Side-chain changes in a nanobody designed against a Myxococcaceae response regulator

The nanobody covered a surface formed by two helices of the target, a response regulator from Myxococcaceae, and by the loop following each. This patch was largely nonpolar, with a few polar and charged side chains among the hydrophobic ones. All structures and binding outcomes below were computed from modelled interfaces, not measured.

Target sequence: MPTRMLIVEDEASLRWALNRYFTLRGYEVICAENIAEALETVSVAKTPFHVVLTDLHFEGRSCEDGLELVKCLKPLMPQLRFILLTASLEEDLRERARTAGVDVALVKPQRLPTLESYIAAFTSPAQLSAPESMPAAS

Starting nanobody sequence: QVQLVESGGGLVQPGGSLRLSCAASRSISSFALMGWYRQAPGKERESVASHLRSGRTEYADSVKGRFTISRDNAKNTVYLQMNSLKPEDTAVYYCTTIDPRRPEGSWGQGTQVTVSS

The two are predicted to dock like this:
């Protein structure tokens, strides 16, 4: 059964590139452009998503919509995994992401095989461990 | 904005059953997700059950097979049927909803469930 992933990305060319890469790798990919669309997509899905890949900010806004998405979904879907992508990742943000329930926070840009290795580690029966990038809550 | 009112809590003996209700002040058919979480004294909040608009349900491992979440769109109500209750189920139970148009979520005031001999 393929890993189902939701990609939440407002920039069309990046969204297309992510969708193409992961689809060719055998993932079942659904995309959303913003938090409302992401919530709607999750709400109508007949089979569960395994992972959500989201930007921190959408549409050039200073709001932390990516963290709001995690805060909405994680309390009621605790097995759903979240990867947060951000332009910069200071200790403040790292702590807020951890508290919100983000599983991995990463600084853009990321190589797509590296992103895939994090996703595979969440969902694989044969565990793929990324060194040091998945520490316990510190 | 939506108002949520939980009811159905109470004192029950181990092995007993309760049905919690969460009445919403407006149509629940548009909500992305509705669910229940609970908090026991001195403990962190934990998810109990959730119901997506698609009809899918999710349960905490500790309640699987004993609790059932359901929704009745015509009555704007979400239910939590709790069977085979154990003392560790003692908590205040809260109903919550997520509206895709107002993603902050909404939640009620809670209803106490106490399971003791």
């Amino acid at each position: 059964m393929p890993t189902r992933m939701l990609i939440v990305e407002d920039e069309a060319s990046l969204r297309w590139a992510l969708n193409r890469y992961f689809t060719l790798r055998g993932y079942e990919v659904i995309c959303a452009e913003n938090i409302a669309e992401a919530l709607e997509t999750v709400s109508v899905a007949k089979t569960p998503f395994h992972v959500v890949l989201t930007d921190l900010h959408f549409e050039g806004r200073s709001c932390e919509d990516g963290l709001e998405l995690v805060k909405c979904l994680k309390p009621l879907m605790p097995q759903l995994r979240f990867i947060l992508l951000t332009a910069s990742l200071e200790e403040d943000l790292r702590e807020r992401a951890r508290t919100a329930g983000v599983d991995v926070a990463l600084v853009k840009p990321q190589r797509l095989p590296t992103l895939e290795s994090y996703i595979a580690a969440f969902t694989s029966p044969a565990q793929l461990s990324a060194p040091e990038s998945m520490p316990a809550a510190s | 904005q939506v108002q949520l009112v939980e009811s159905g809590g109470g004192l029950v003996q181990p092995g007993g059953s309760l049905r919690l209700s969460c009445a919403a002040s407006r149509s629940i058919s548009s909500f992305a997700l509705m669910g229940w979480y609970r908090q026991a004294p001195g403990k962190e909040r934990e998810s109990v059950a959730s119901h997506l608009r698609s009809g899918r349900t999710e349960y905490a491992d500790s309640v699987k097979g004993r609790f059932t979440i359901s929704r009745d769109n015509a009555k704007n109500t979400v239910y939590l049927q709790m069977n085979s209750l154990k003392p560790e189920d003692t908590a205040v139970y809260y109903c919550t909803t997520i509206d895709p148009r107002r993603p902050e979520g909404s939640w009620g005031q809670g209803t106490q469930v106490t399971v003791s001999s």

Residues were numbered sequentially along each chain, not by an antibody scheme. Each mutant was compared with the parent sequence, meaning the best design up to that point.

The first mutant carried A32Q in CDR1, where alanine had rested against target Leu39. It was flagged for a predicted loss of affinity and set aside. Its pose was uncertain, so crowding by the longer, polar glutamine was only a possible explanation.

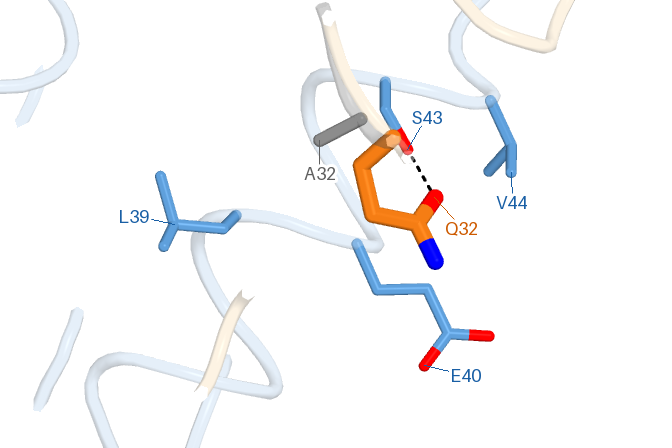
A32Q is shown near target Leu39, Glu40, Ser43 and Val44, with the old side chain in gray, the new one in orange and target residues in blue. Only one of the repeated predictions is pictured each time, with dashes for its possible hydrogen bonds; a bond that most other predictions lack is treated as absent in the text.

A32T replaced the same alanine beside target Leu39 with threonine. Predicted binding was impaired, and Ala32 stayed. This complex could not be placed reliably either. Both replacements were larger and more polar than alanine, suggesting that a small nonpolar side chain suited the position.

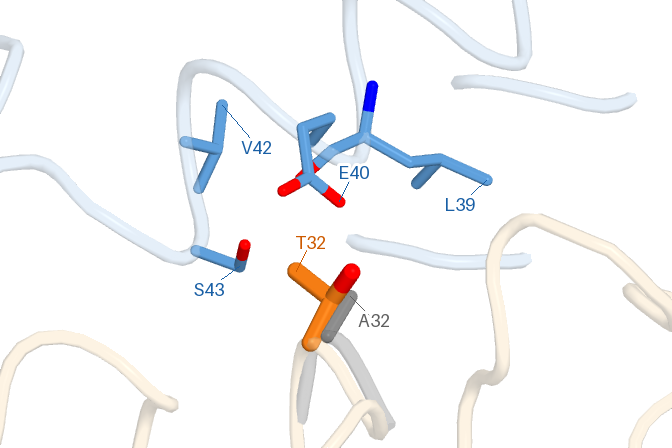
A32T is laid onto the earlier design's pose beside target Leu39, Glu40, Val42 and Ser43.

L33V shortened a CDR1 leucine that had lain against target Leu76 and Met77. The prediction placed it below the parent sequence, and it was dropped. Valine branches closer to the backbone than leucine, but without a dependable pose the loss could not be traced to particular contacts.

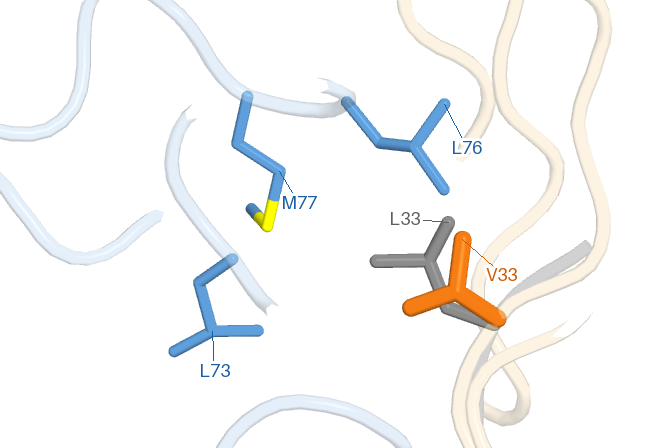
L33V is overlaid on the earlier design's pose with target Leu73, Leu76 and Met77.

R56G removed a CDR2 side chain that had run along target Lys46, Thr47 and Pro48. A loss of affinity was predicted, so Arg56 was kept. No trustworthy pose emerged. Glycine may have given up the packing of arginine's long stem while also loosening the binder loop.

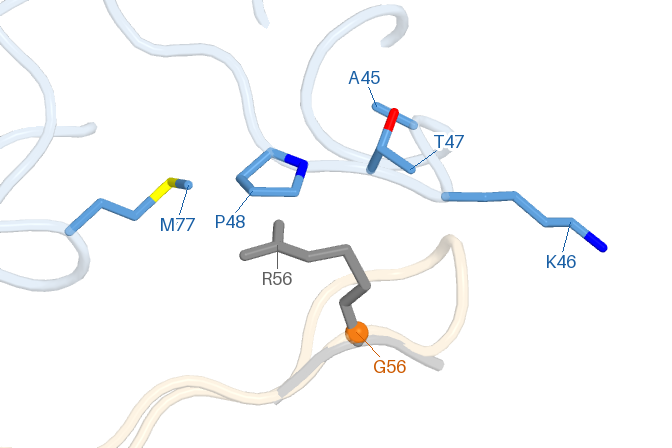
R56G is laid onto the earlier design's pose beside target Ala45 through Pro48 and Met77.

I98V trimmed one carbon from a CDR3 residue that had touched target Leu39 and Cys72, one on each helix. Modelled binding weakened, and the change was discarded. The mutant's placement was unresolved, though isoleucine's extra reach may have helped fill the space between the helices.

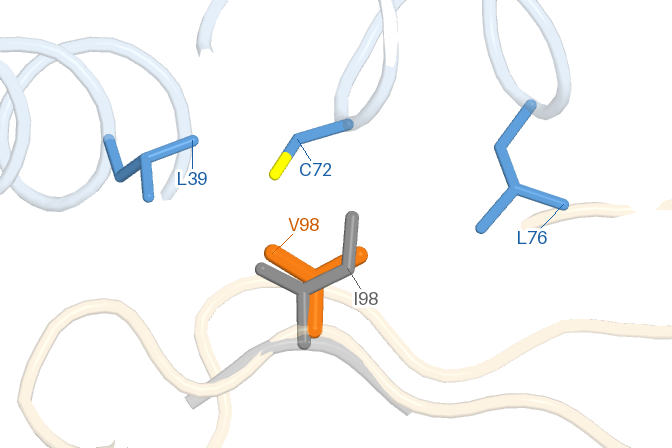
I98V is superimposed on the earlier design's pose with target Leu39, Cys72 and Leu76.

L33A cut the leucine contacting target Leu76 and Met77 back to a methyl group. Computed binding was about level with the parent sequence, which was retained. Ala33 only grazed target Leu76, while binder Ile98 gained target Leu73 and Leu76, and binder Ala32 shifted from target Leu39 to Ser43. Binder Leu52 lost target Val42, and binder Arg53 lost its backbone hydrogen bond with target Ser43. Repacking may have offset the losses; size alone did not explain why valine had fared worse.

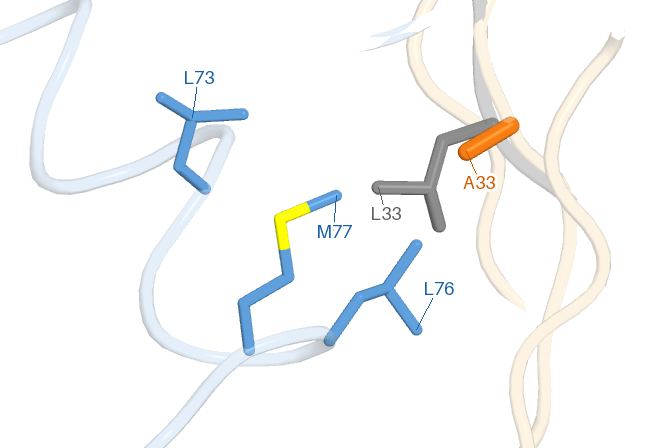
L33A is shown with target Leu73, Leu76 and Met77.

L52F introduced an aromatic ring into CDR2, where leucine had met target Val42 and Ser43. The prediction flagged a gain in affinity, and this mutant became the parent sequence. Phe52 contacted target Val42 and Met77, while binder Leu33 lost its contact with that methionine. The broad ring probably helped by spanning nonpolar groups from both halves of the site.

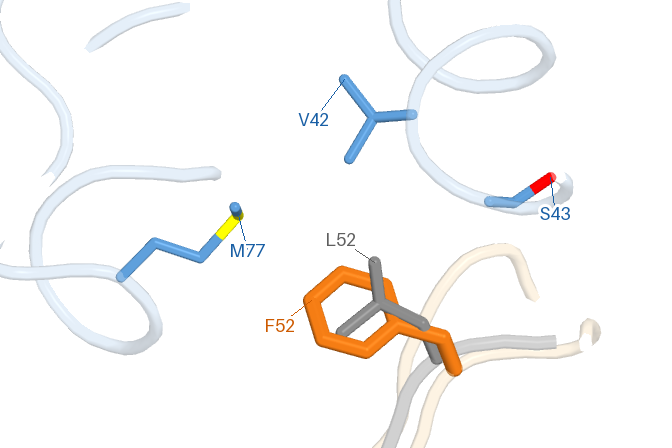
L52F is shown with target Val42, Ser43 and Met77.

R53S replaced a CDR2 arginine that had formed a salt bridge with target Glu40 and had both hydrogen-bonded to and leaned on target Ser43. Predicted binding was severely impaired, and the mutant was set aside. It had no reliable pose. In this sequence, serine may have had nothing to make up for the lost charge pair and packing.

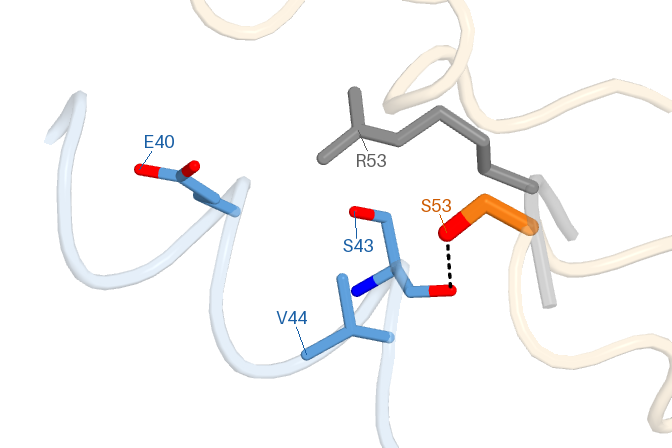
R53S is shown with target Glu40, Ser43 and Val44.

F31Q exchanged a CDR1 phenylalanine that had made no persistent contact with the target. The computation placed it far below the parent sequence, so Phe31 remained. The pose was uncertain, and direct contacts did not explain the result. The ring may have supported the shape of its own loop.

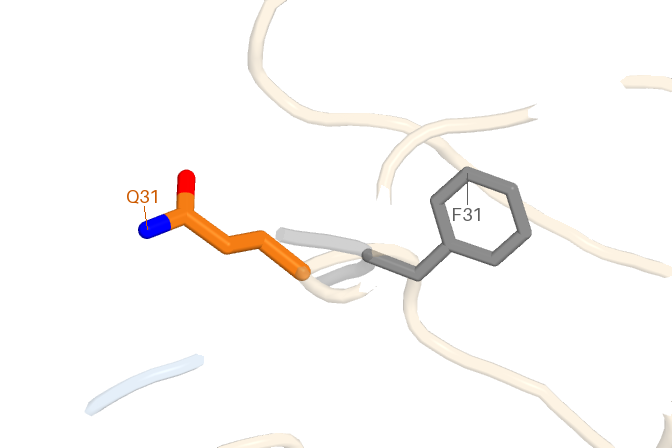
F31Q is shown with no target residue close enough to be drawn.

The next mutant combined L33I, R53S and G105S. In the parent sequence, Leu33 had contacted target Leu76, Arg53 had engaged target Glu40 and Ser43, and Gly105 in CDR3 had brushed target Cys72. A gain in affinity was predicted, and all three changes were carried forward.

Ile33 now lay against target Ser43, and binder Ser53 made several hydrogen bonds with that same residue, including one between backbones. Binder Ser105 only skimmed target Lys71 and Cys72. The unchanged binder Phe31 gained packing against target Glu40 and Val44 and a hydrogen bond from its backbone to target Ser43, while binder Phe52 lost target Val42. No single change could be credited. Since R53S alone had fared so poorly, its effect appeared to depend on its companions, perhaps through the closer approach of CDR1.

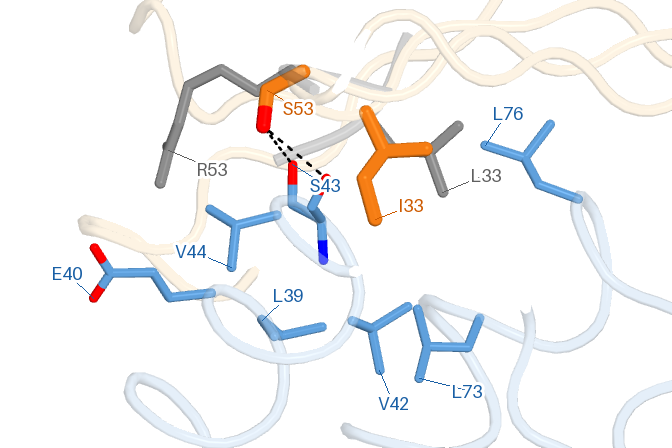
R53S and L33I are shown with target Leu39, Glu40, Val42, Ser43, Val44, Leu73 and Leu76.

P103V altered a CDR3 proline that had rested on target Ile35. Modelled binding improved, and the change entered the parent sequence. Val103 kept that contact and added target Ala36 and Leu39. Its branched hydrocarbon probably covered this nonpolar helix face more fully than the proline ring had.

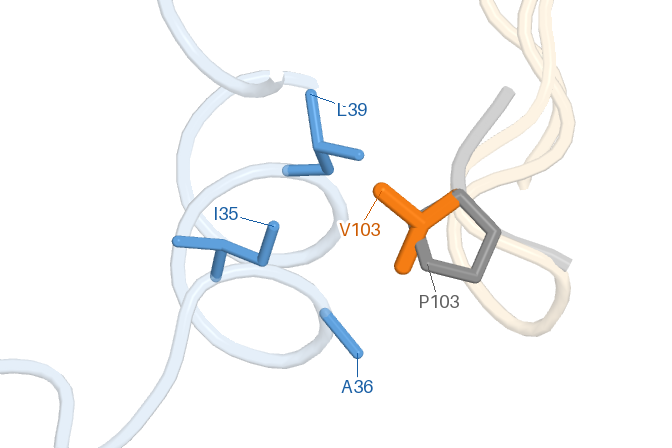
P103V is shown with target Ile35, Ala36 and Leu39.

R101K swapped one positive CDR3 side chain for another, where arginine had only lightly touched target Glu40. The prediction ranked it above the parent sequence, and it was adopted. Lys101 had no lasting contact with the target, so the contacts left this gain unexplained.

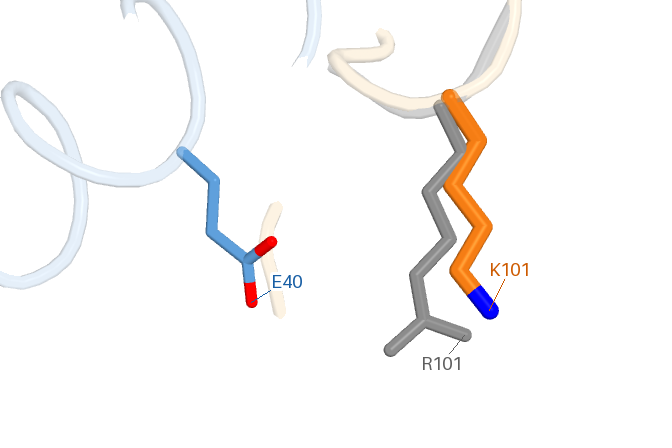
R101K is shown with target Glu40.

E58I put a hydrophobic residue in place of a CDR2 glutamate that had grazed target Pro48 and Met77. It was flagged for lower predicted affinity and was not kept. Ile58 settled against target Met77, binder Ile33 reached target Leu76, and binder Tyr37 gained packing and a hydrogen bond at target Pro75. However, binder Ser47 lost its hydrogen bond and packing with target Leu76, and binder Ser53 lost its packing against target Ser43. The added contacts may have come at the cost of a better fit elsewhere.

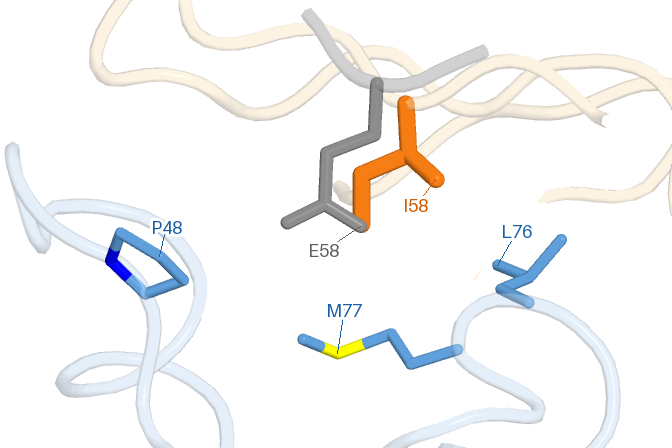
E58I is shown with target Pro48, Leu76 and Met77.

S50G removed a CDR2 side chain that had hydrogen-bonded to the backbone of target Leu76. Computed binding was greatly impaired, and Ser50 was retained. Gly50 made no consistent target contact. Binder Phe31 lost target Glu40, and binder Ser53 lost a hydrogen bond and packing with target Ser43. New contacts from binder Ile33, Ser47 and Phe52 to target Leu76, Pro75 and Val42, respectively, did not compensate. The hydroxyl probably satisfied a target backbone group and helped hold the interface in register.

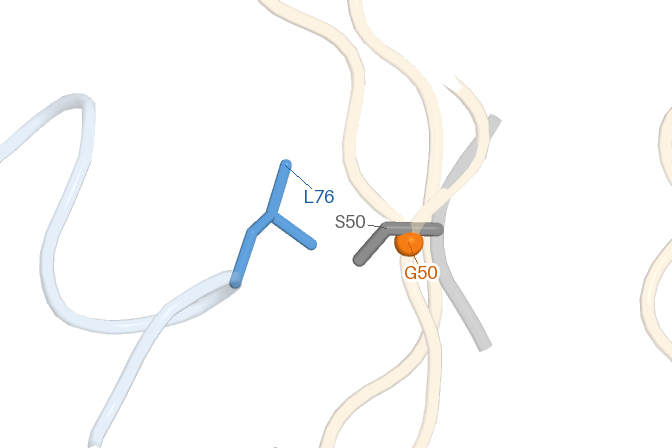
S50G is shown with target Leu76.

S53T added a methyl group to the serine that had packed against target Ser43 and shared several hydrogen bonds with it. The prediction placed it below the parent sequence, which stood unchanged. Thr53 kept only the hydrogen bond between backbones. Its branch may have prevented the hydroxyl from taking the orientation available to serine.

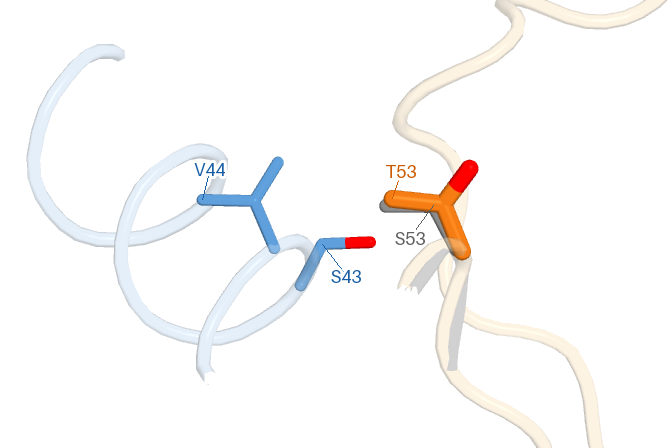
S53T is shown with target Ser43 and Val44.

The best design overall carried L33I, L52F, R53S, R101K, P103V and G105S. It was predicted to bind far better than the starting nanobody, and its interface was modelled with confidence.

Final nanobody sequence: QVQLVESGGGLVQPGGSLRLSCAASRSISSFAIMGWYRQAPGKERESVASHFSSGRTEYADSVKGRFTISRDNAKNTVYLQMNSLKPEDTAVYYCTTIDPKRVESSWGQGTQVTVSS

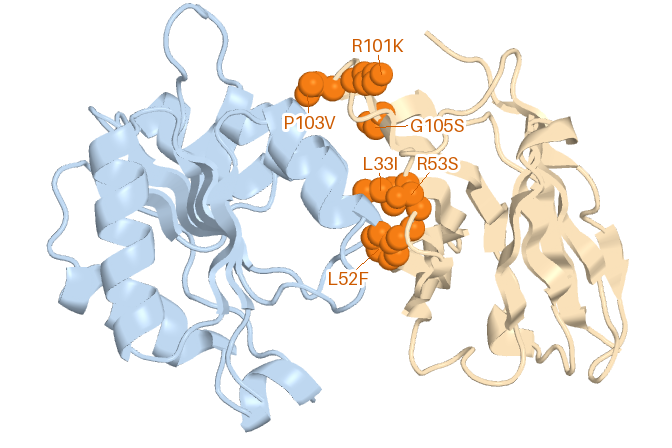
The whole final complex is shown with the target in pale blue, the binder in pale orange and the side chains that differ from the start as orange spheres.

Taken together, the predictions favored nonpolar coverage of both target helices. This came from an aromatic ring at binder position 52, finally against target Ser43 and Met77, an isoleucine at 98 reaching target Leu39, Cys72, Leu73 and Leu76, and a valine at 103 over target Ile35, Ala36 and Leu39. In CDR1 they favored a small residue at 32 and phenylalanine at 31, which ended up against target Glu40 and Val44.

They also favored small hydrogen-bonding residues facing the target's backbone. Binder Ser47 and Ser50 bonded to target Leu76, and binder Ser53 and Ser54 to target Ser43, while the long binder Arg56 lay along the adjacent target loop. Serine at binder position 53 was favored only in the company of Ile33 and Ser105, and lysine was preferred at 101 for no evident reason. In the binder, the predictions argued against glycine at 50 or 56, glutamine at 31, larger polar residues at 32, valine at 33 or 98, threonine at 53 and isoleucine at 58.